# Side-chain swaps in a nanobody against a bacterial parvulin-like PPIase

The target, a bacterial parvulin-like PPIase: MADQVGAAHILLMYAGSARSTATRSKEEALQQIKDMKTEIDNGADFGELAQQHSDCPSGASGGDLGTFGRGQMVPEFEQAAFSMEVGATSDVVETDFGYHLIQRTA

The starting nanobody, numbered sequentially along the chain: QLQLVESGGGLVQAGGSLRLSCTASGSTRIMGWFRQGPGKEREFVAVINLIDGKLYYVDSVKGRFTISRDNAKNTLYLQMNSLKSEDTAVYYCAAVGSSRPPEPYWGKGTRVTVSS

Predicted structure:
Amino acid sequence: MADQVGAAHILLMYAGSARSTATRSKEEALQQIKDMKTEIDNGADFGELAQQHSDCPSGASGGDLGTFGRGQMVPEFEQAAFSMEVGATSDVVETDFGYHLIQRTA
Amino acid sequence: QLQLVESGGGLVQAGGSLRLSCTASGSTRIMGWFRQGPGKEREFVAVINLIDGKLYYVDSVKGRFTISRDNAKNTLYLQMNSLKSEDTAVYYCAAVGSSRPPEPYWGKGTRVTVSS
Repeated sequence: MADQVGAAHILLMYAGSARSTATRSKEEALQQIKDMKTEIDNGADFGELAQQHSDCPSGASGGDLGTFGRGQMVPEFEQAAFSMEVGATSDVVETDFGYHLIQRTA
Repeated sequence: QLQLVESGGGLVQAGGSLRLSCTASGSTRIMGWFRQGPGKEREFVAVINLIDGKLYYVDSVKGRFTISRDNAKNTLYLQMNSLKSEDTAVYYCAAVGSSRPPEPYWGKGTRVTVSS
């Protein structure tokens, strides 16, 4: 079983999500992250979308979070990252912070 | 909880310089500076990925701003030179901590006003 995964993500926060200063509604955030998933499936660059849209500071570096073992990240994020093949981008994942797309990088 | 405390903002004339500081209370994977001008969306300014040491700057500040870090003090700096009126904004320190990625953290911000 893999001890470590590498991951990148795009985060859209919404009004009321944890630590959020975003003003978009939860419904707007969900629609926007779904639209980005469609763009990625149609060939858009994950890292560029992260830089343009992510509410996480990692967005500036294409969403890259580095590598992690189990127990080292938010549980919903960990579950998605460890279940994907390298190179895959998840469907929408919700955490307390908002909605994510997660790309497994290693 | 990771805390980020910014300092160094103020009023400066166009062409001048300021240095911003941000001290983190814990270990971080990513640190950077973001800014929000009046009536604008927050945008990244400069970010360091502490895992691989790579630096990222928004194009509008390249050659004028330099991000750096003092690891012993757990402090991030932004040296801002040749300031322009469009650099007027609240500058926020931002981070992803080491213990619960992708949990984002933001400081309260420090105001920079560039007068012409």

Every structure and binding outcome here is a computed prediction, not a measurement.

## Design 1: S to E at position 98

Binder S98 only grazes target Q72. With glutamate there, predicted affinity rises, and this becomes the reference. E98 is just as peripheral, so its own contacts don't explain the gain, though binder R100 now reaches target V74.

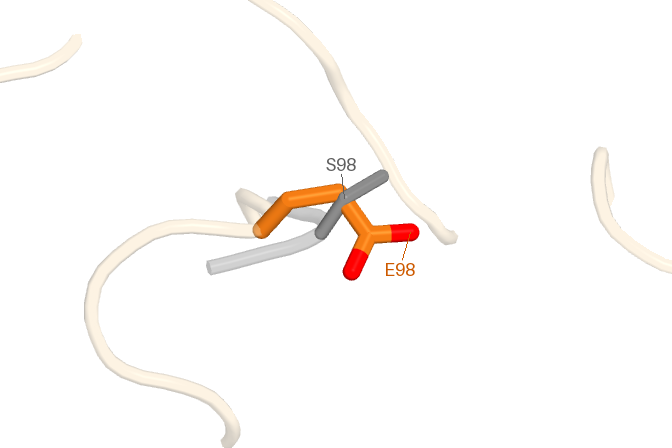
S to E at position 98, old side chain gray and new orange, with no target residue (otherwise blue) near enough to draw. The close-ups each come from a single predicted structure, whose polar contacts are dashed; the description keeps to bonds found in a majority of the models.

## Design 2: P to E at position 102

Binder P102 sits against target H9, L65 and F77. Predicted affinity rises, and the swap is kept. E102 packs against target M73 and F77 and hydrogen-bonds to the V74 backbone, while binder R100 engages target Q72 and M73. Removing proline may let the loop settle better.

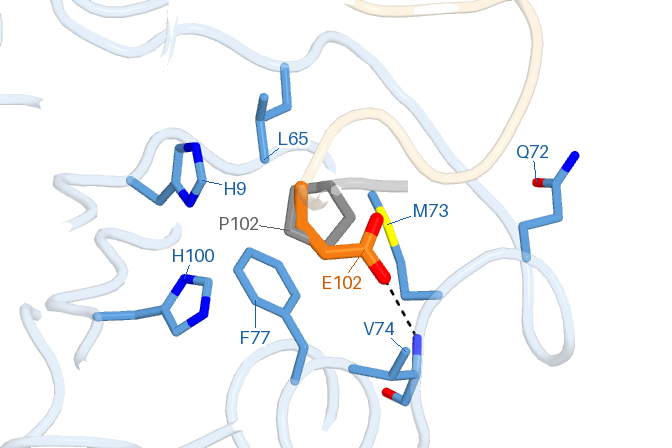
P to E at position 102, beside target M73, V74 and F77.

## Design 3: E to V at position 102

Binder E102 touches target M73, F77 and the V74 backbone. Valine lowers predicted affinity, so glutamate stays. V102 adds contact with target H9 and L65, but the loop loses hydrogen bonds to target V74 and Q72. Branching close to the backbone may suit this loop poorly.

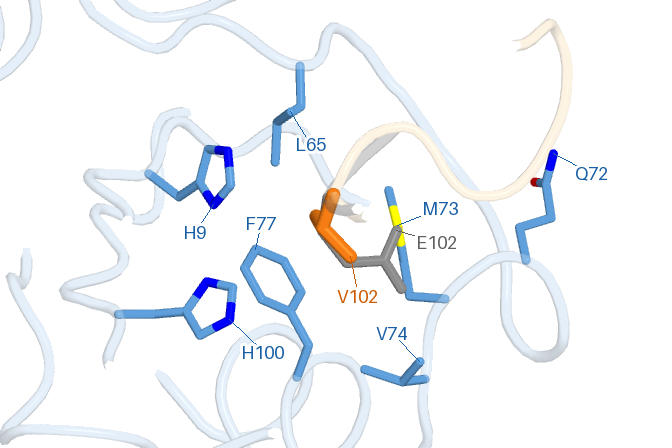
E to V at position 102, near target H9, L65 and F77.

## Design 4: P to G at position 104

Binder P104 rests on target L11 and C56, and its backbone hydrogen-bonds to target R19. Predicted affinity falls sharply, and the reference stands. G104 keeps the hydrogen bond but loses the packing, and probably loosens the loop too.

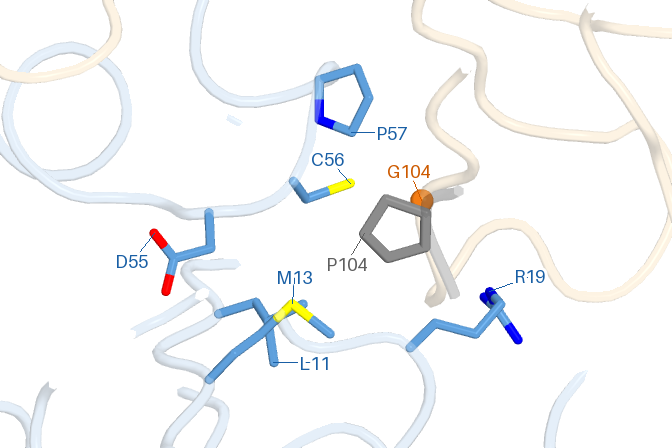
P to G at position 104, with target L11, R19 and C56.

## Design 5: Y to T at position 56, E to V at position 102

Binder Y56 covers target A60 and S61, while binder E102 meets target M73, V74 and F77. The pair brings a steep fall in predicted affinity and is dropped. T56 hardly reaches its partners, and V102 lacks the bond to target V74. Valine alone costs less, suggesting that the tyrosine's packing matters too.

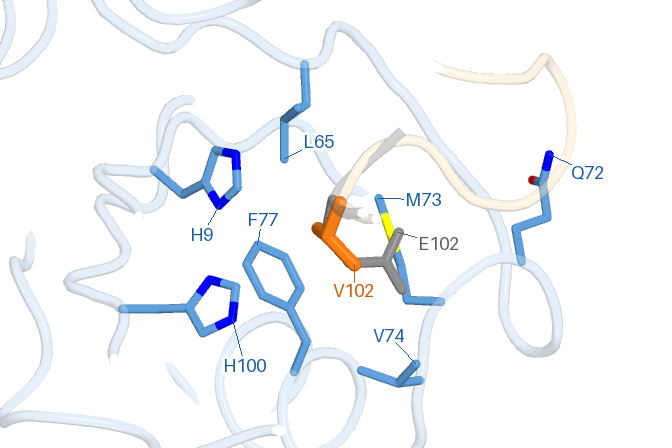
E to V at position 102, among target M73, V74 and F77.

## Design 6: P to V at position 104

Binder P104 contacts target L11, C56 and R19. Predicted affinity falls, so proline remains. V104 touches target C56 and P57 but gives up L11 and the R19 hydrogen bond. Its nonpolar bulk seems to replace only part of what the ring provides.

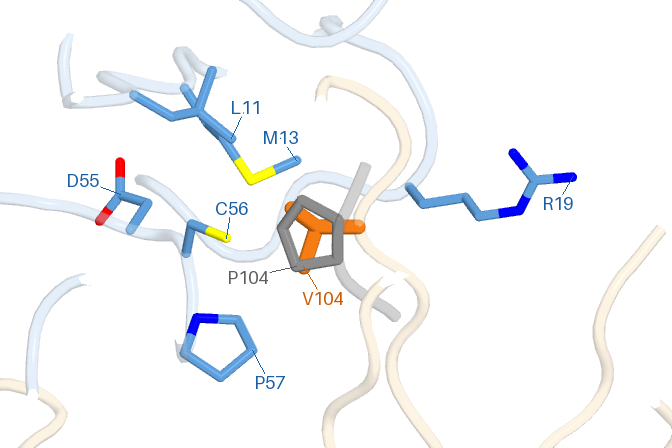
P to V at position 104, beside target L11, C56 and P57.

## Design 7: L to S at position 50, V to D at position 96

Binder L50 has no lasting target contact, and binder V96 leans on target P57. Together the swaps raise predicted affinity, giving a new reference. S50 stays off the target and D96 still meets P57. Binder R29 gains a hydrogen bond to the target D64 backbone, and binder P104 reaches target M13. The benefit may be indirect, and neither swap can be credited alone.

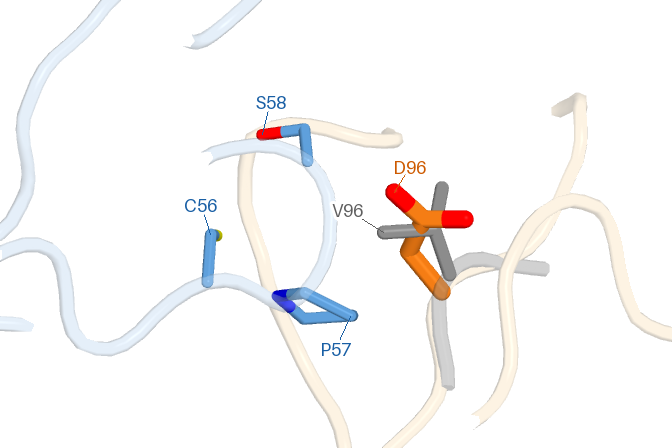
V to D at position 96, near target C56, P57 and S58.

## Design 8: S to R at position 99

Binder S99 makes no consistent contact with the target. Predicted affinity is essentially unchanged, and serine stays. R99 finds no partner either, which probably explains why the added charge matters little.

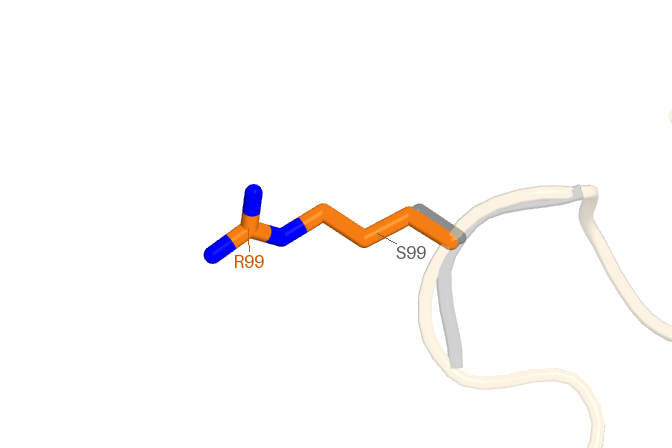
S to R at position 99, with no target residue close enough to draw.

## Design 9: D to T at position 96, G to L at position 97

Binder D96 touches target P57, while binder G97 has no regular partner. Predicted affinity falls, and the pair is set aside. T96 retains P57 and L97 stays off the target, but binder E103 loses its backbone hydrogen bond to target R19, and binder R100 leaves target V74. A shift in the loop may be responsible.

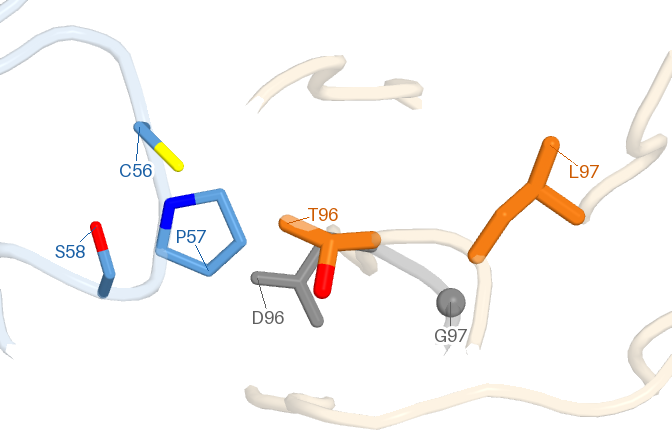
D to T at position 96 and G to L at position 97, with target C56, P57 and S58.

## Design 10: P to A at position 104

Binder P104 now lies against target L11, M13 and C56 and bonds to R19. Alanine causes a large fall in predicted affinity and is discarded. Of those partners, A104 keeps only C56. Alongside glycine and valine, this suggests that the site needs both proline's bulk and its fixed shape.

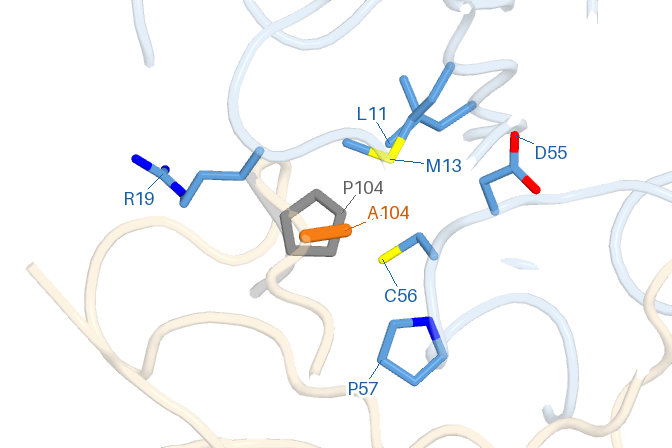
P to A at position 104, beside target L11, M13 and C56.

## Design 11: E to A at position 102

Binder E102 contacts target M73 and F77 and bonds to the V74 backbone. Predicted affinity holds about level, leaving the reference in place. A102 loses that bond and nestles against target H9, L65 and F77. Glutamate's hydrogen bond thus looks dispensable, although new contacts, such as binder N49 with target S61, may compensate.

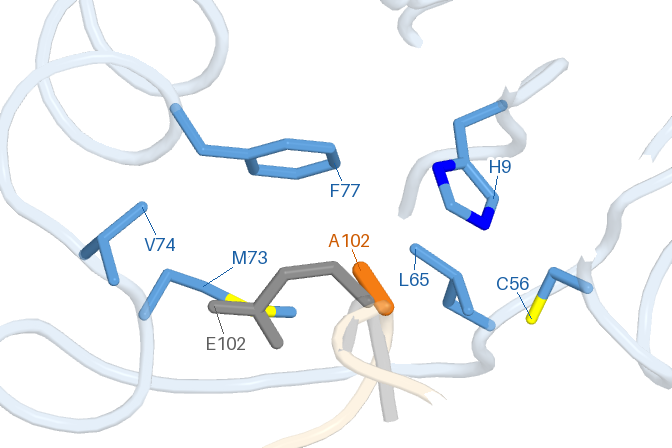
E to A at position 102, with target H9, L65 and F77.

## Design 12: E to L at position 98

In the reference, binder E98 has no stable target contact. Leucine makes little difference to predicted affinity and is not adopted. L98 also stays clear of the target, so negative charge seems unnecessary here.

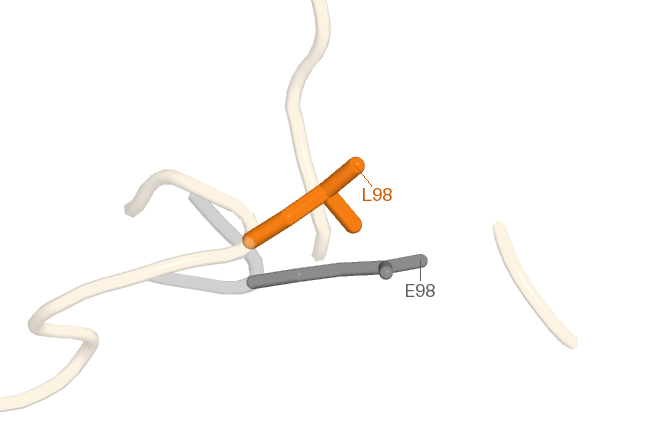
E to L at position 98, with no target residue within drawing range.

## Design 13: I to L at position 30, G to L at position 97

Binder I30 lies on target P57 and S58, and binder G97 lacks a steady partner. Predicted affinity rises, and both swaps carry forward. L30 keeps the same partners and L97 gains none, so the contacts don't explain the improvement. L97 also appears in design 9, where predicted affinity falls, so it guarantees no gain.

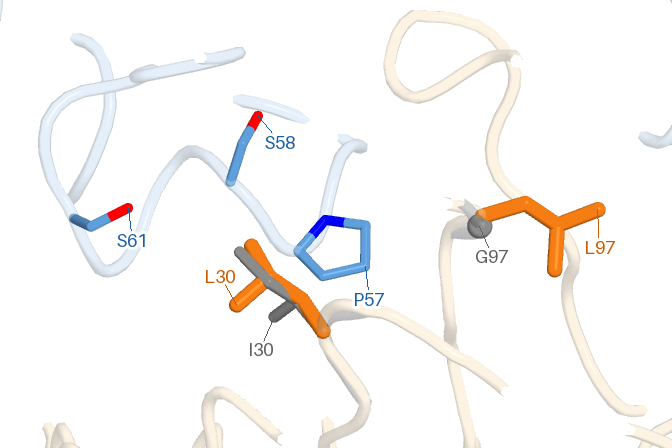
I to L at position 30 and G to L at position 97, near target P57, S58 and S61.

## Design 14: E to P at position 102

This swap restores the starting residue where binder E102 meets target M73, V74 and F77. Predicted affinity falls a long way, and glutamate is retained. P102 touches only target H9 and L65, and the loop's bonds to target V74 and Q72 disappear. Like valine, proline probably restricts the backbone in a way that glutamate and alanine do not.

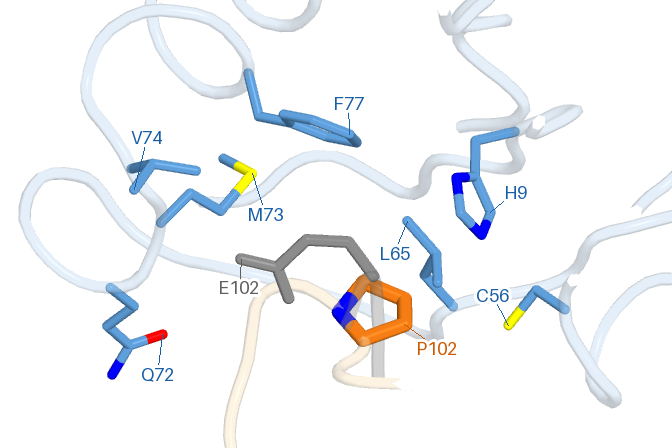
E to P at position 102, among target H9, L65 and V74.

## Design 15: L to F at position 30, E to Q at position 103

Binder L30 touches target P57 and S58. Binder E103 forms a salt bridge and a backbone hydrogen bond with target R19 and rests against target V74 and F97. Predicted affinity barely moves, so neither swap is kept. F30 adds target S61, while Q103 loses the salt bridge and V74. Both swaps may be tolerated, or their effects may cancel.

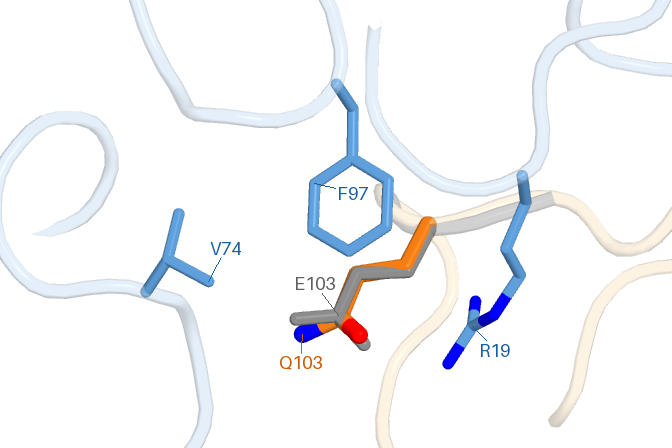
E to Q at position 103, with target R19, V74 and F97.

## Design 16: S to R at position 99, P to K at position 101

Binder S99 brushes target Q72, and binder P101 sits on target L65 and M73. Predicted affinity stays much the same, and the reference holds. R99 hydrogen-bonds to the target G71 backbone, while K101 preserves the packing and bonds to the target L65 backbone. The cost of ordering two long side chains may offset these bonds.

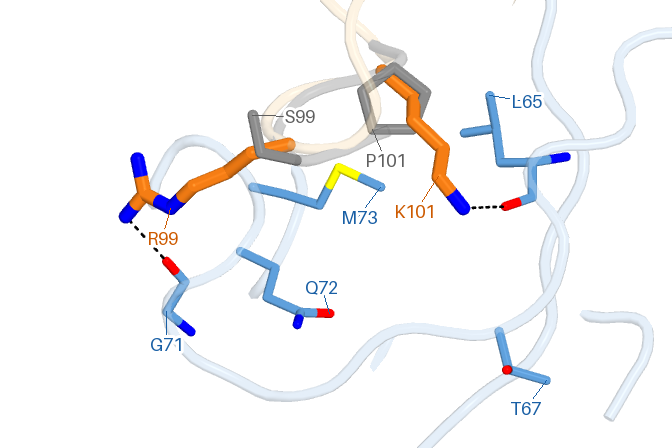
S to R at position 99 and P to K at position 101, near target L65, G71 and M73.

## Design 17: E to N at position 103

Binder E103 pairs with target R19 and touches target V74 and F97. There is no clear change in predicted affinity, so glutamate stays. N103 keeps F97 and hydrogen-bonds to R19 through both backbone and side chain. A neutral polar contact apparently can stand in for the salt bridge.

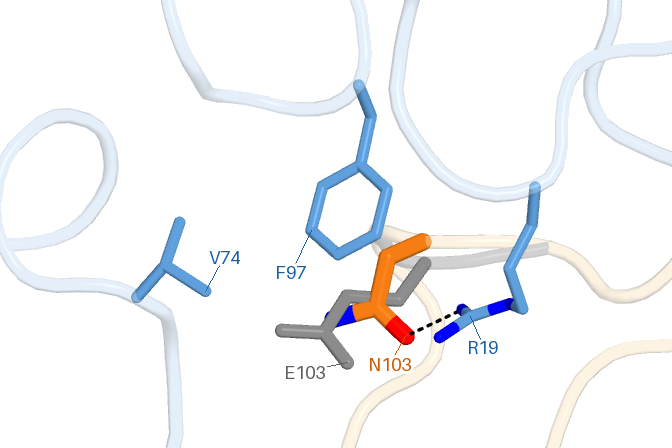
E to N at position 103, beside target R19, V74 and F97.

## Design 18: R to H at position 100

Binder R100 lies along target Q72 and M73 and bonds to the Q72 backbone. Histidine leaves predicted affinity about where it is and is not carried forward. It preserves that bond and the M73 contact, which may matter more than arginine's charge.

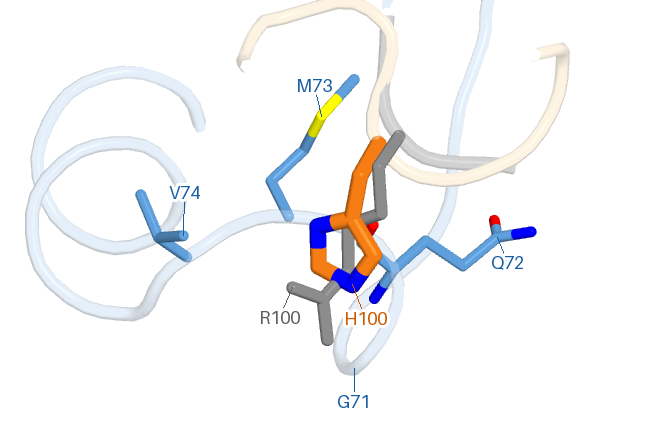
R to H at position 100, with target Q72 and M73.

## What this target wants from a binder

Design 13 is the best overall, with predicted affinity far above the start. Its new residues are L30, S50, D96, L97, E98 and E102.

Its sequence: QLQLVESGGGLVQAGGSLRLSCTASGSTRLMGWFRQGPGKEREFVAVINSIDGKLYYVDSVKGRFTISRDNAKNTLYLQMNSLKSEDTAVYYCAADLESRPEEPYWGKGTRVTVSS

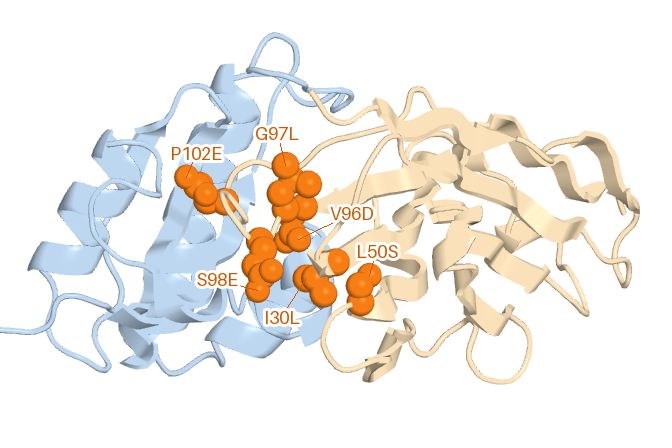
The final complex, target pale blue and binder pale orange, with side chains that differ from the start as orange spheres.

The predictions favor an interface built around binder positions 100 to 104. Keep proline at 104, against target L11, M13 and C56, and avoid glycine, alanine and valine there. At 102, facing target F77, they favor glutamate or alanine over proline or valine, probably for reasons of loop shape.

Charge looks less critical. Binder position 103 accepts glutamate or asparagine opposite target R19, and 100 accepts arginine or histidine for the target Q72 backbone. Adding positive residues at binder positions 99 and 101 brings no predicted gain.

A second patch, target P57, S58, A60 and S61, is covered by nonpolar and aromatic binder residues: L30, F34, F44, V47 and Y56. The predictions favor keeping the large ring at 56, though that evidence comes from a double swap. Likewise, binder S50 with D96, and L30 with L97, are supported only as pairs.